The target is a DUF1425 domain-containing protein from Truepera sp.

Target sequence: MPLAISRTLAGLALLALSSCAFTYLPLIPEARTLPPSLDLRGSVGLIQDGDSLALHLTLREVPAADWLAVQWYDPNNRIVASESIWLDPSSAGATRVLFLPAEATWQPGLWRAVVSFQGQVVRQFSLAVEAG

Starting minibinder, the initial reference: NEEFKKIIDKLIKELRKKIKDFDGDPKKMVKEVKKLLKKAAAEAEGDPEAAKMLRAFEKFLDNLRFLSSKQFKKSLKQMLKQLIKALEAKKKKQ

Here is the predicted structure of the unmutated complex.
Amino acid sequence: MPLAISRTLAGLALLALSSCAFTYLPLIPEARTLPPSLDLRGSVGLIQDGDSLALHLTLREVPAADWLAVQWYDPNNRIVASESIWLDPSSAGATRVLFLPAEATWQPGLWRAVVSFQGQVVRQFSLAVEAG
Amino acid sequence: NEEFKKIIDKLIKELRKKIKDFDGDPKKMVKEVKKLLKKAAAEAEGDPEAAKMLRAFEKFLDNLRFLSSKQFKKSLKQMLKQLIKALEAKKKKQ
């Protein structure tokens, strides 16, 4: 009985995680095939900046002119802000710093920044903020 | 060229007005902004990068549907400011 209940609860938890994953799919399906993507290798990612966050992105290569988009997720897995920056190939080599908008409610837990380019998720950055 | 600059100037003026006067329903504002972007993108076909910028931005507005009403309003204003910045930069490059 306990093992069957555990498998049922694990199955429900996986479905819940799958529901959260569907939040990202609208950013990907637009382009069913993956074109050459924005190269963010070596990016520092999320850093805590007081009672907020900064996202540090290193733009190694920008394959085409398009919008860089960042969706900020709070520890309750809710999108709390959306930001966009127009990039072109001359943006390559730069570091961009984006800040969690001030209206977001600061709280401990797992924060995420989902970065997309050309309608596709390129990378997700996360940072676990400690309760203090 | 001159016709392109007029299109961009008109769009920037209308976007700034939406940002300044925004006290209404964010969903209605998104609909109005989408109409402006569609018209400007069609008129800007002579500059494929500008047309792409406008059409891609229009699709980005759909991502706002996941935000709370307060966050929706703030993100919408910030995204429109970034669009204006990109349009001004594009106009300067000619």

Every structure and outcome here is computed from models of the complex, not measured.

## Position 75

The first mutant has threonine in place of the binder's Ser75, which hydrogen-bonds to the backbone of target Ser82. Is it predicted to gain or lose affinity?

It loses predicted affinity, and the model cannot place it reliably. Threonine keeps the hydroxyl, but its extra methyl may crowd the target strand.

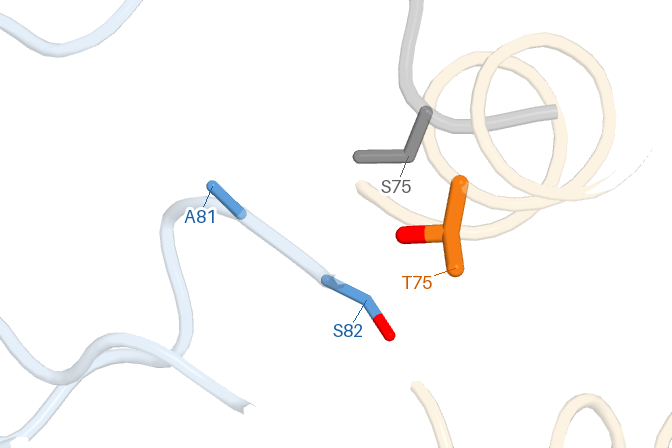
Threonine (orange) replaces Ser75 (gray), with target Ala81 and Ser82 in blue. Here and below, any dashes link polar atoms that lie close in one sampled model; the discussion ignores those that don't recur across predictions.

## Positions 64 and 71

This mutant has lysine in place of Leu64, which grazes target Ser82, and proline in place of Gln71, which rests on target Val80. Which way does predicted affinity move?

Downward. Pro71 still meets Val80, but Lys64 finds no lasting partner, and binder Glu49 loses target Ala65 and Trp86. New contacts with target Ile79 and Ser82 apparently do not compensate. Proline may disturb its helix, though either edit could be responsible.

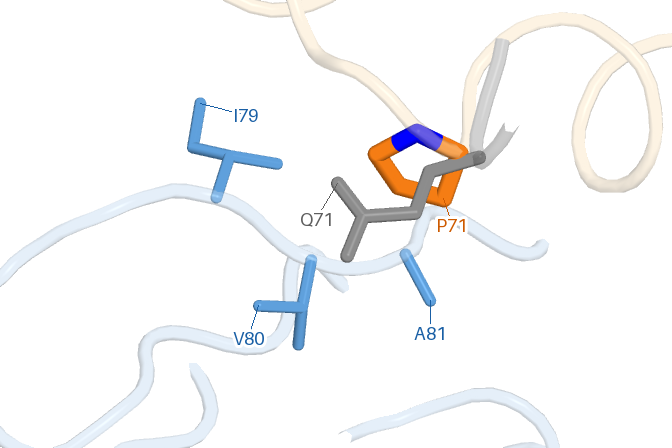
Proline in place of Gln71, with target Ile79, Val80 and Ala81.

## Position 59

Next comes glutamate in place of Lys59, which has no consistent contact with the target. Is the predicted effect beneficial, detrimental or neutral?

Neutral, so the reference stays. Glutamate finds no partner either, which probably explains why reversing the charge matters so little.

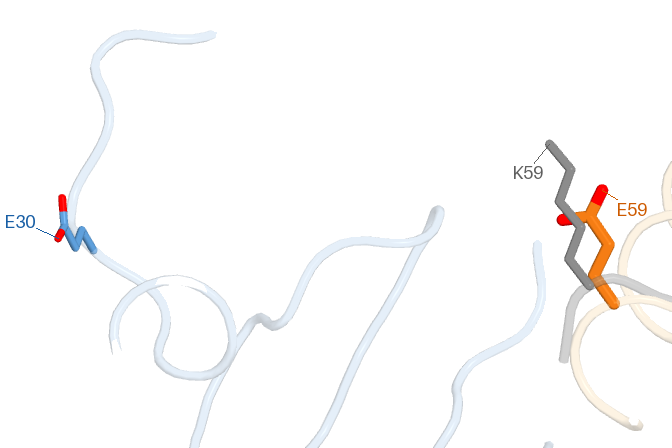
Glutamate in place of Lys59, with target Glu30.

## Position 52

The binder's Lys52 forms a salt bridge with target Asp66 and hydrogen-bonds to the backbone of target Ala65. What binding is expected with histidine in its place?

Likely much improved, and this mutant becomes the reference. His52 hydrogen-bonds to Asp66 and lies against both it and target Trp86. Binder Glu49 loses a hydrogen bond to Trp86 but also escapes the like charge of target Asp88. Histidine plausibly suits this spot by offering a polar nitrogen to the acid and a flat ring to the tryptophan.

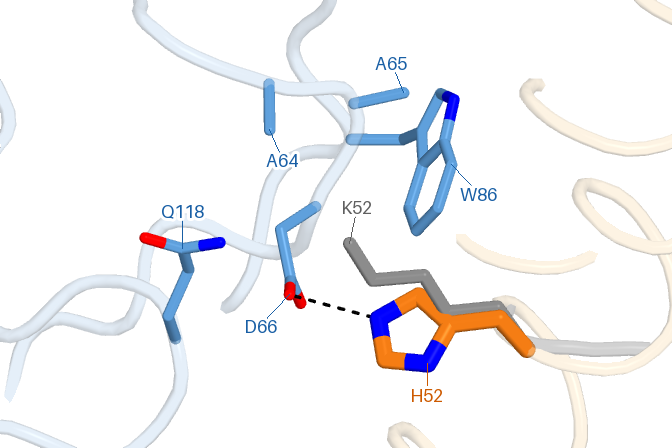
Histidine in place of Lys52, with target Ala65, Asp66 and Trp86 among the residues drawn.

## Position 52, methionine

Does methionine in place of His52, the partner of target Asp66 and Trp86, make the modelled binder stickier?

No, far less sticky in the model. Met52 touches target Ala65 and Trp86 but abandons Asp66, and binder Lys74 loses a salt bridge to target Glu103. Nonpolar contact alone seems insufficient at 52, since both lysine and histidine engage the acid.

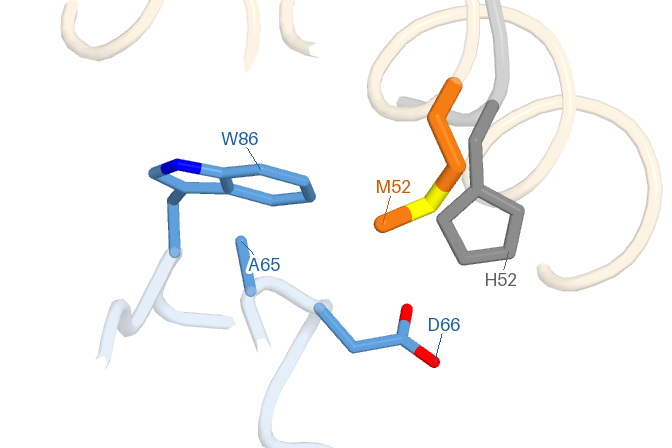
Methionine in place of His52, with target Ala65, Asp66 and Trp86.

## Position 53, arginine

The binder's Met53 nestles against target Trp67 and Trp86, and its backbone hydrogen-bonds to Trp67. Does arginine in its place weaken or strengthen the predicted grip?

It weakens the predicted grip greatly, leaving no dependable binding arrangement. Burying a charge against these two rings is probably costly.

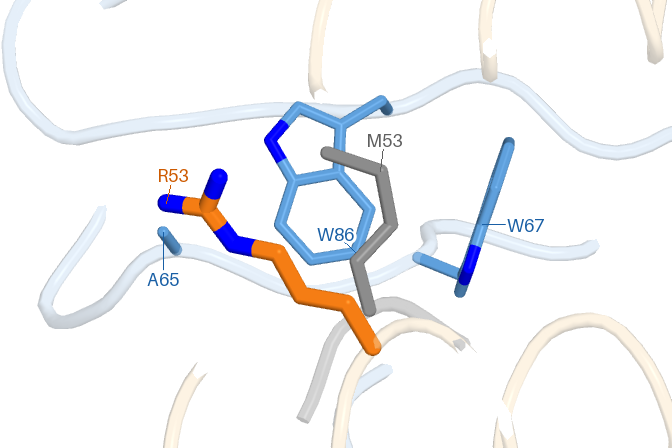
Arginine in place of Met53, with target Ala65, Trp67 and Trp86.

## Position 53, lysine

With lysine in place of Met53, against the same two target tryptophans, does the binder gain or lose predicted affinity?

It is predicted to lose a great deal, and its placement is uncertain. Lysine is slender and flexible like methionine, so its charged tip is the likely problem.

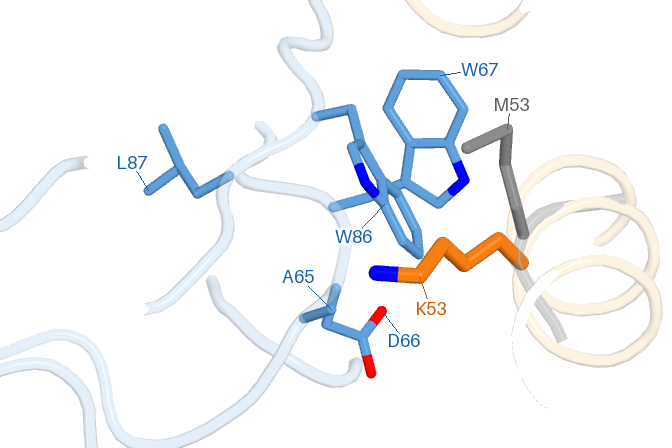
Lysine in place of Met53, laid onto the reference pose, with target residues including Trp67 and Trp86.

## Position 74

The binder's Lys74 leans on target Glu103 and forms a salt bridge with it. Which way does predicted affinity move with alanine in its place?

Upward, and alanine is carried forward. Ala74 still touches Glu103, without the charge pairing. The contacts do not explain the gain, although an exposed salt bridge can be worth little and alanine favors helices.

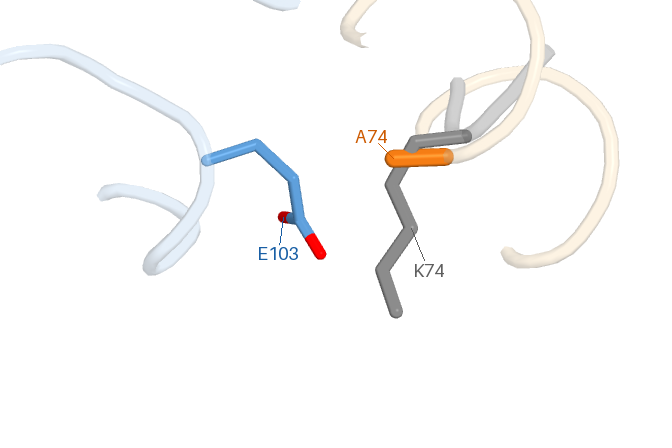
Alanine in place of Lys74, with target Glu103.

## Position 53, asparagine

Is asparagine in place of Met53, which contacts target Trp67 and Trp86, predicted to be beneficial, detrimental or neutral?

Strongly detrimental, with no trustworthy model of the complex. Asparagine is uncharged but short and polar, and it probably cannot cover the rings as methionine does.

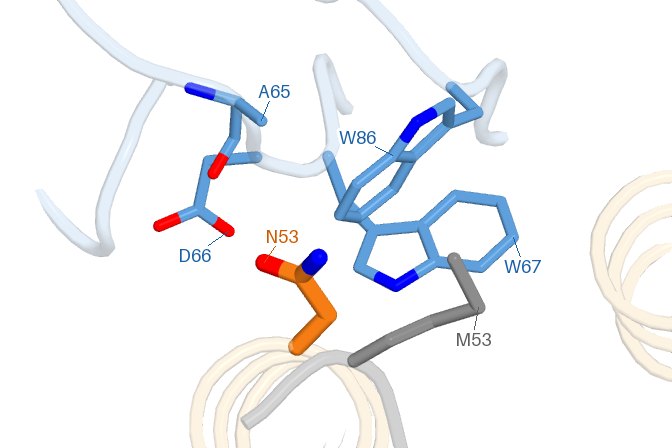
Asparagine in place of Met53, with target Ala65, Asp66, Trp67 and Trp86.

## Positions 49 and 83

Here the binder has arginine in place of Glu49, which touches target Ala65 and Trp86, and phenylalanine in place of Leu83, which touches target Trp67. What binding is expected?

Likely much impaired. Phe83 keeps Trp67, but Arg49 holds no target contact. Despite a few gains elsewhere, binder His52 loses target Asp66, and binder Leu67 loses target Val80. Losing Asp66 may matter, as with Met52, but the two edits cannot be separated.

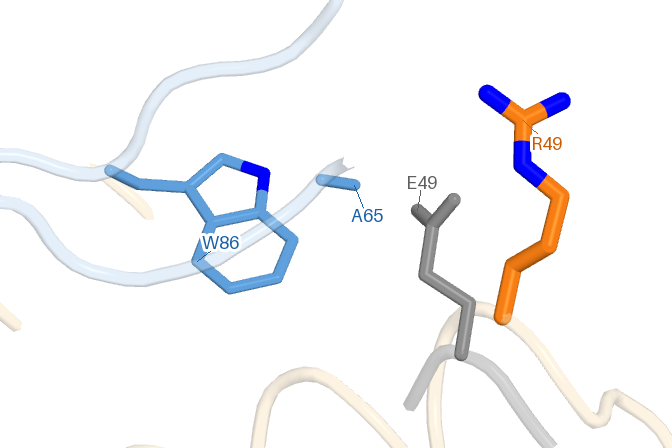
Arginine in place of Glu49, with target Ala65 and Trp86.

## Positions 56 and 79

This mutant has glycine in place of Ala56, which brushes target Asp66 and Trp67, and aspartate in place of Met79, which rests on target Ser82. Is the modelled binder stickier?

No, it is predicted to be less sticky. Asp79 hydrogen-bonds to the backbone and side chain of target Ser84, but it also presses against the negative target Glu83. Gly56 only skims Trp67 and may loosen its helix. Either cost could outweigh the new bonds.

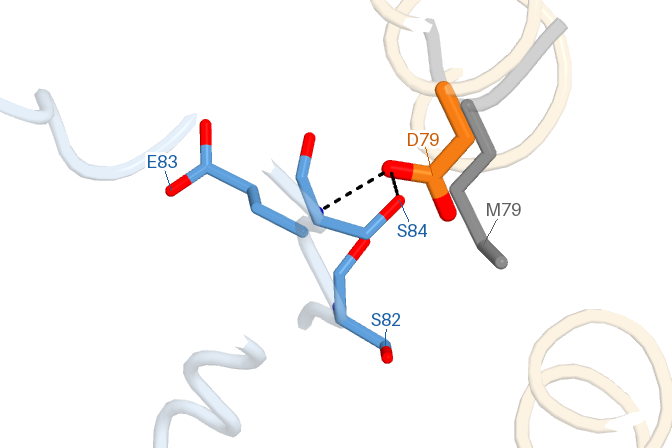
Aspartate in place of Met79, with target Ser82, Glu83 and Ser84.

## Position 66

The binder's Phe66 lies against target Ile79. Does glutamine in its place weaken or strengthen the predicted grip?

Neither; the predicted grip is essentially unchanged, and the reference stands. Gln66 also reaches Ile79, suggesting that this contact needs no aromatic ring.

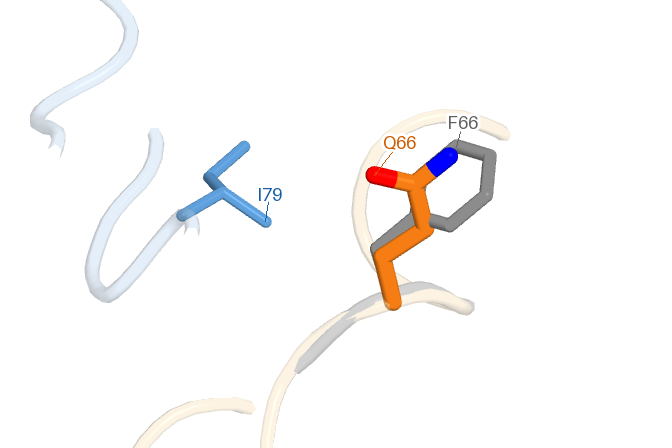
Glutamine in place of Phe66, with target Ile79.

## Position 53, glutamine

Does glutamine in place of Met53, beside target Trp67 and Trp86, gain or lose predicted affinity?

It loses heavily in the prediction, which settles on no convincing pose. Glutamine is about as long as methionine, so its polarity is the likelier fault.

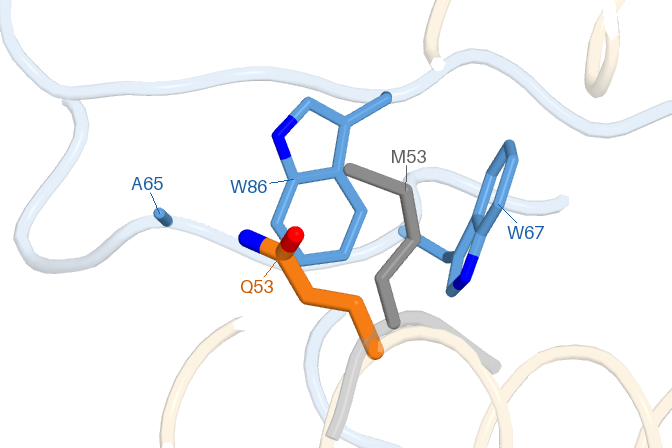
Glutamine in place of Met53, laid onto the reference pose, with target Ala65, Trp67 and Trp86.

## Position 53, phenylalanine

Which way does predicted affinity move when the two target tryptophans face phenylalanine in place of Met53?

Sharply downward, again without a reliable pose. Being hydrophobic is evidently not enough. Taken together, the mutants here suggest a need for a side chain that is both nonpolar and pliable, and a rigid ring may not fit.

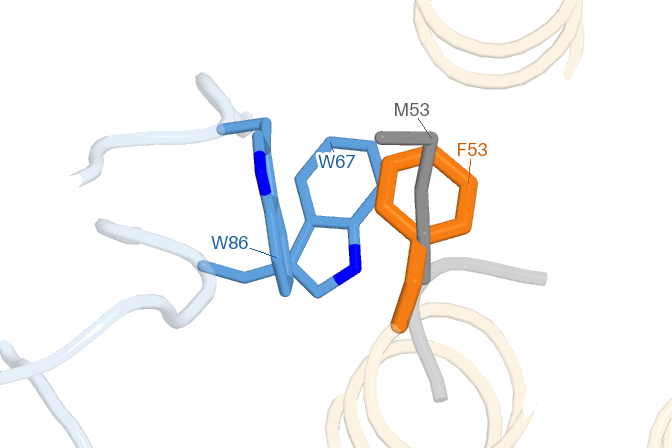
Phenylalanine in place of Met53, with target Trp67 and Trp86.

## Position 67

The binder's Leu67 sits in a loop and covers target Ile79, Val80 and Ala81. Is tyrosine in its place predicted to be beneficial, detrimental or neutral?

Neutral, and leucine stays. Tyr67 instead rests on and hydrogen-bonds to target Arg78, while its backbone bonds to that of Ile79. The new polar contacts seem to roughly repay the lost nonpolar ones.

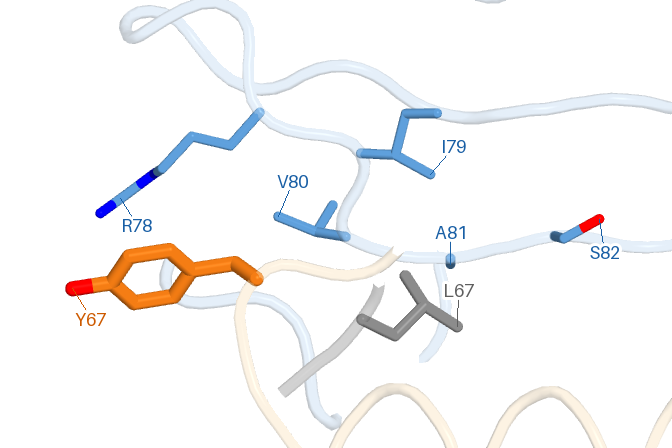
Tyrosine in place of Leu67, with target Arg78 through Ser82.

## Position 71

What binding is expected with phenylalanine in place of Gln71, the binder residue resting on target Val80?

Likely comparable to the reference, which is kept. Phe71 retains Val80 and extends to target Glu103, but a nonpolar ring probably gains little from touching an acid.

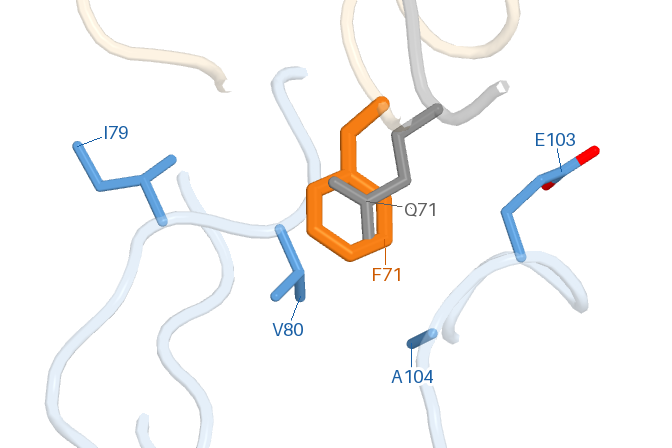
Phenylalanine in place of Gln71, with target Ile79, Val80, Glu103 and Ala104.

## Position 79

Does asparagine in place of Met79, which lies on target Ser82, make the modelled binder stickier?

Yes, it is predicted to be stickier and becomes the reference. Asn79 hydrogen-bonds to the backbones of target Ser82 and Ser84 and to the Ser84 side chain, and it touches target Glu83. Binder Phe60 shifts from target Trp67 toward this strand, while binder Ser75 and Phe66 each lose a contact.

An amide both donates and accepts hydrogen bonds, which probably suits the exposed backbone. It also lacks aspartate's charge, although the accompanying glycine edit clouds that comparison.

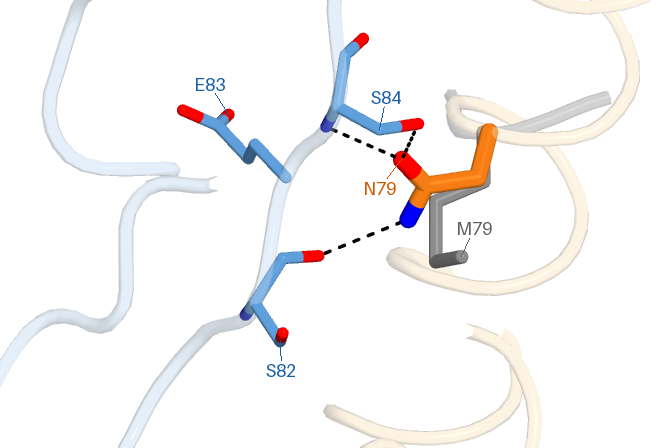
Asparagine in place of Met79, with target Ser82, Glu83 and Ser84.

## Positions 60 and 82

This mutant has valine in place of Phe60, which contacts target Ala69, Ser82, Glu83 and Ser84, and asparagine in place of Gln82, which grazes target Trp67, Ser84 and Ile85. Does the pair weaken or strengthen the predicted grip?

It strengthens the predicted grip, and both edits are kept. Val60 meets Trp67 and Ser84, while Asn82 hydrogen-bonds to Glu83 and the backbone of Ser84. Binder Ser75 regains its bond to target Ser82, though binder Asn79 gives up Glu83 and the Ser84 side chain. Smaller residues may let the helices settle closer to the target, but neither edit can be credited alone.

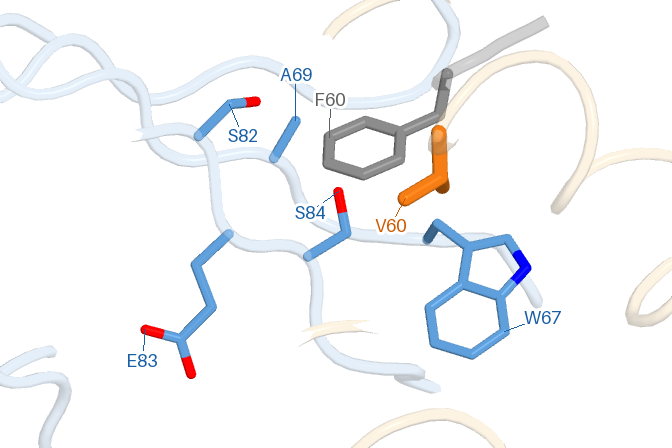
Valine in place of Phe60, with target Trp67, Ala69, Ser82, Glu83 and Ser84.

## What the predictions favor

The best design carries His52, Val60, Ala74, Asn79 and Asn82. Its interface is modelled with confidence, and it is predicted to bind far better than the starting design.

Final sequence: NEEFKKIIDKLIKELRKKIKDFDGDPKKMVKEVKKLLKKAAAEAEGDPEAAHMLRAFEKVLDNLRFLSSKQFKASLKQNLKNLIKALEAKKKKQ

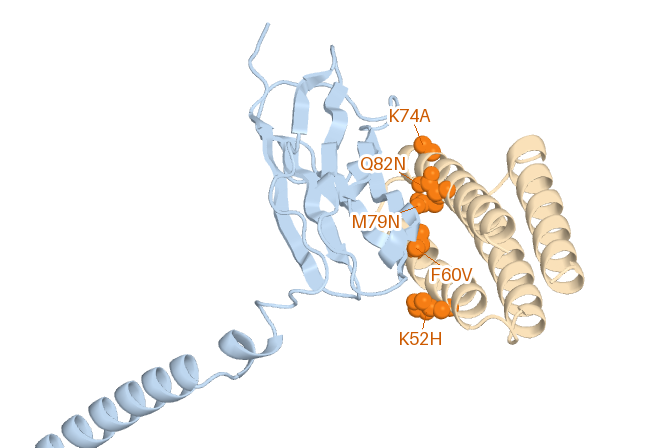
The final complex, with the target pale blue, the binder pale orange and the changed side chains as orange spheres.

The predictions favor nonpolar cover for target Trp67 and Trp86, centered on binder Met53 and supported by Phe57, Val60, Leu83 and Ala86. Beside this patch, binder position 52 does best with histidine, which reaches both target Asp66 and Trp86.

Along target Ser82 to Ser84, they favor small, uncharged hydrogen-bonding side chains: Ser75, Asn79 and, as part of a paired edit, Asn82. Alanine is preferred to lysine at binder position 74, while positions 59, 66, 67 and 71 each accept a quite different residue.

The edits to avoid are charged, polar or aromatic replacements for Met53, a purely nonpolar side chain at 52, and branching at 75. Proline at 71 with lysine at 64, arginine at 49 with phenylalanine at 83, and glycine at 56 with aspartate at 79 are disfavored as pairs, with the individual causes unresolved.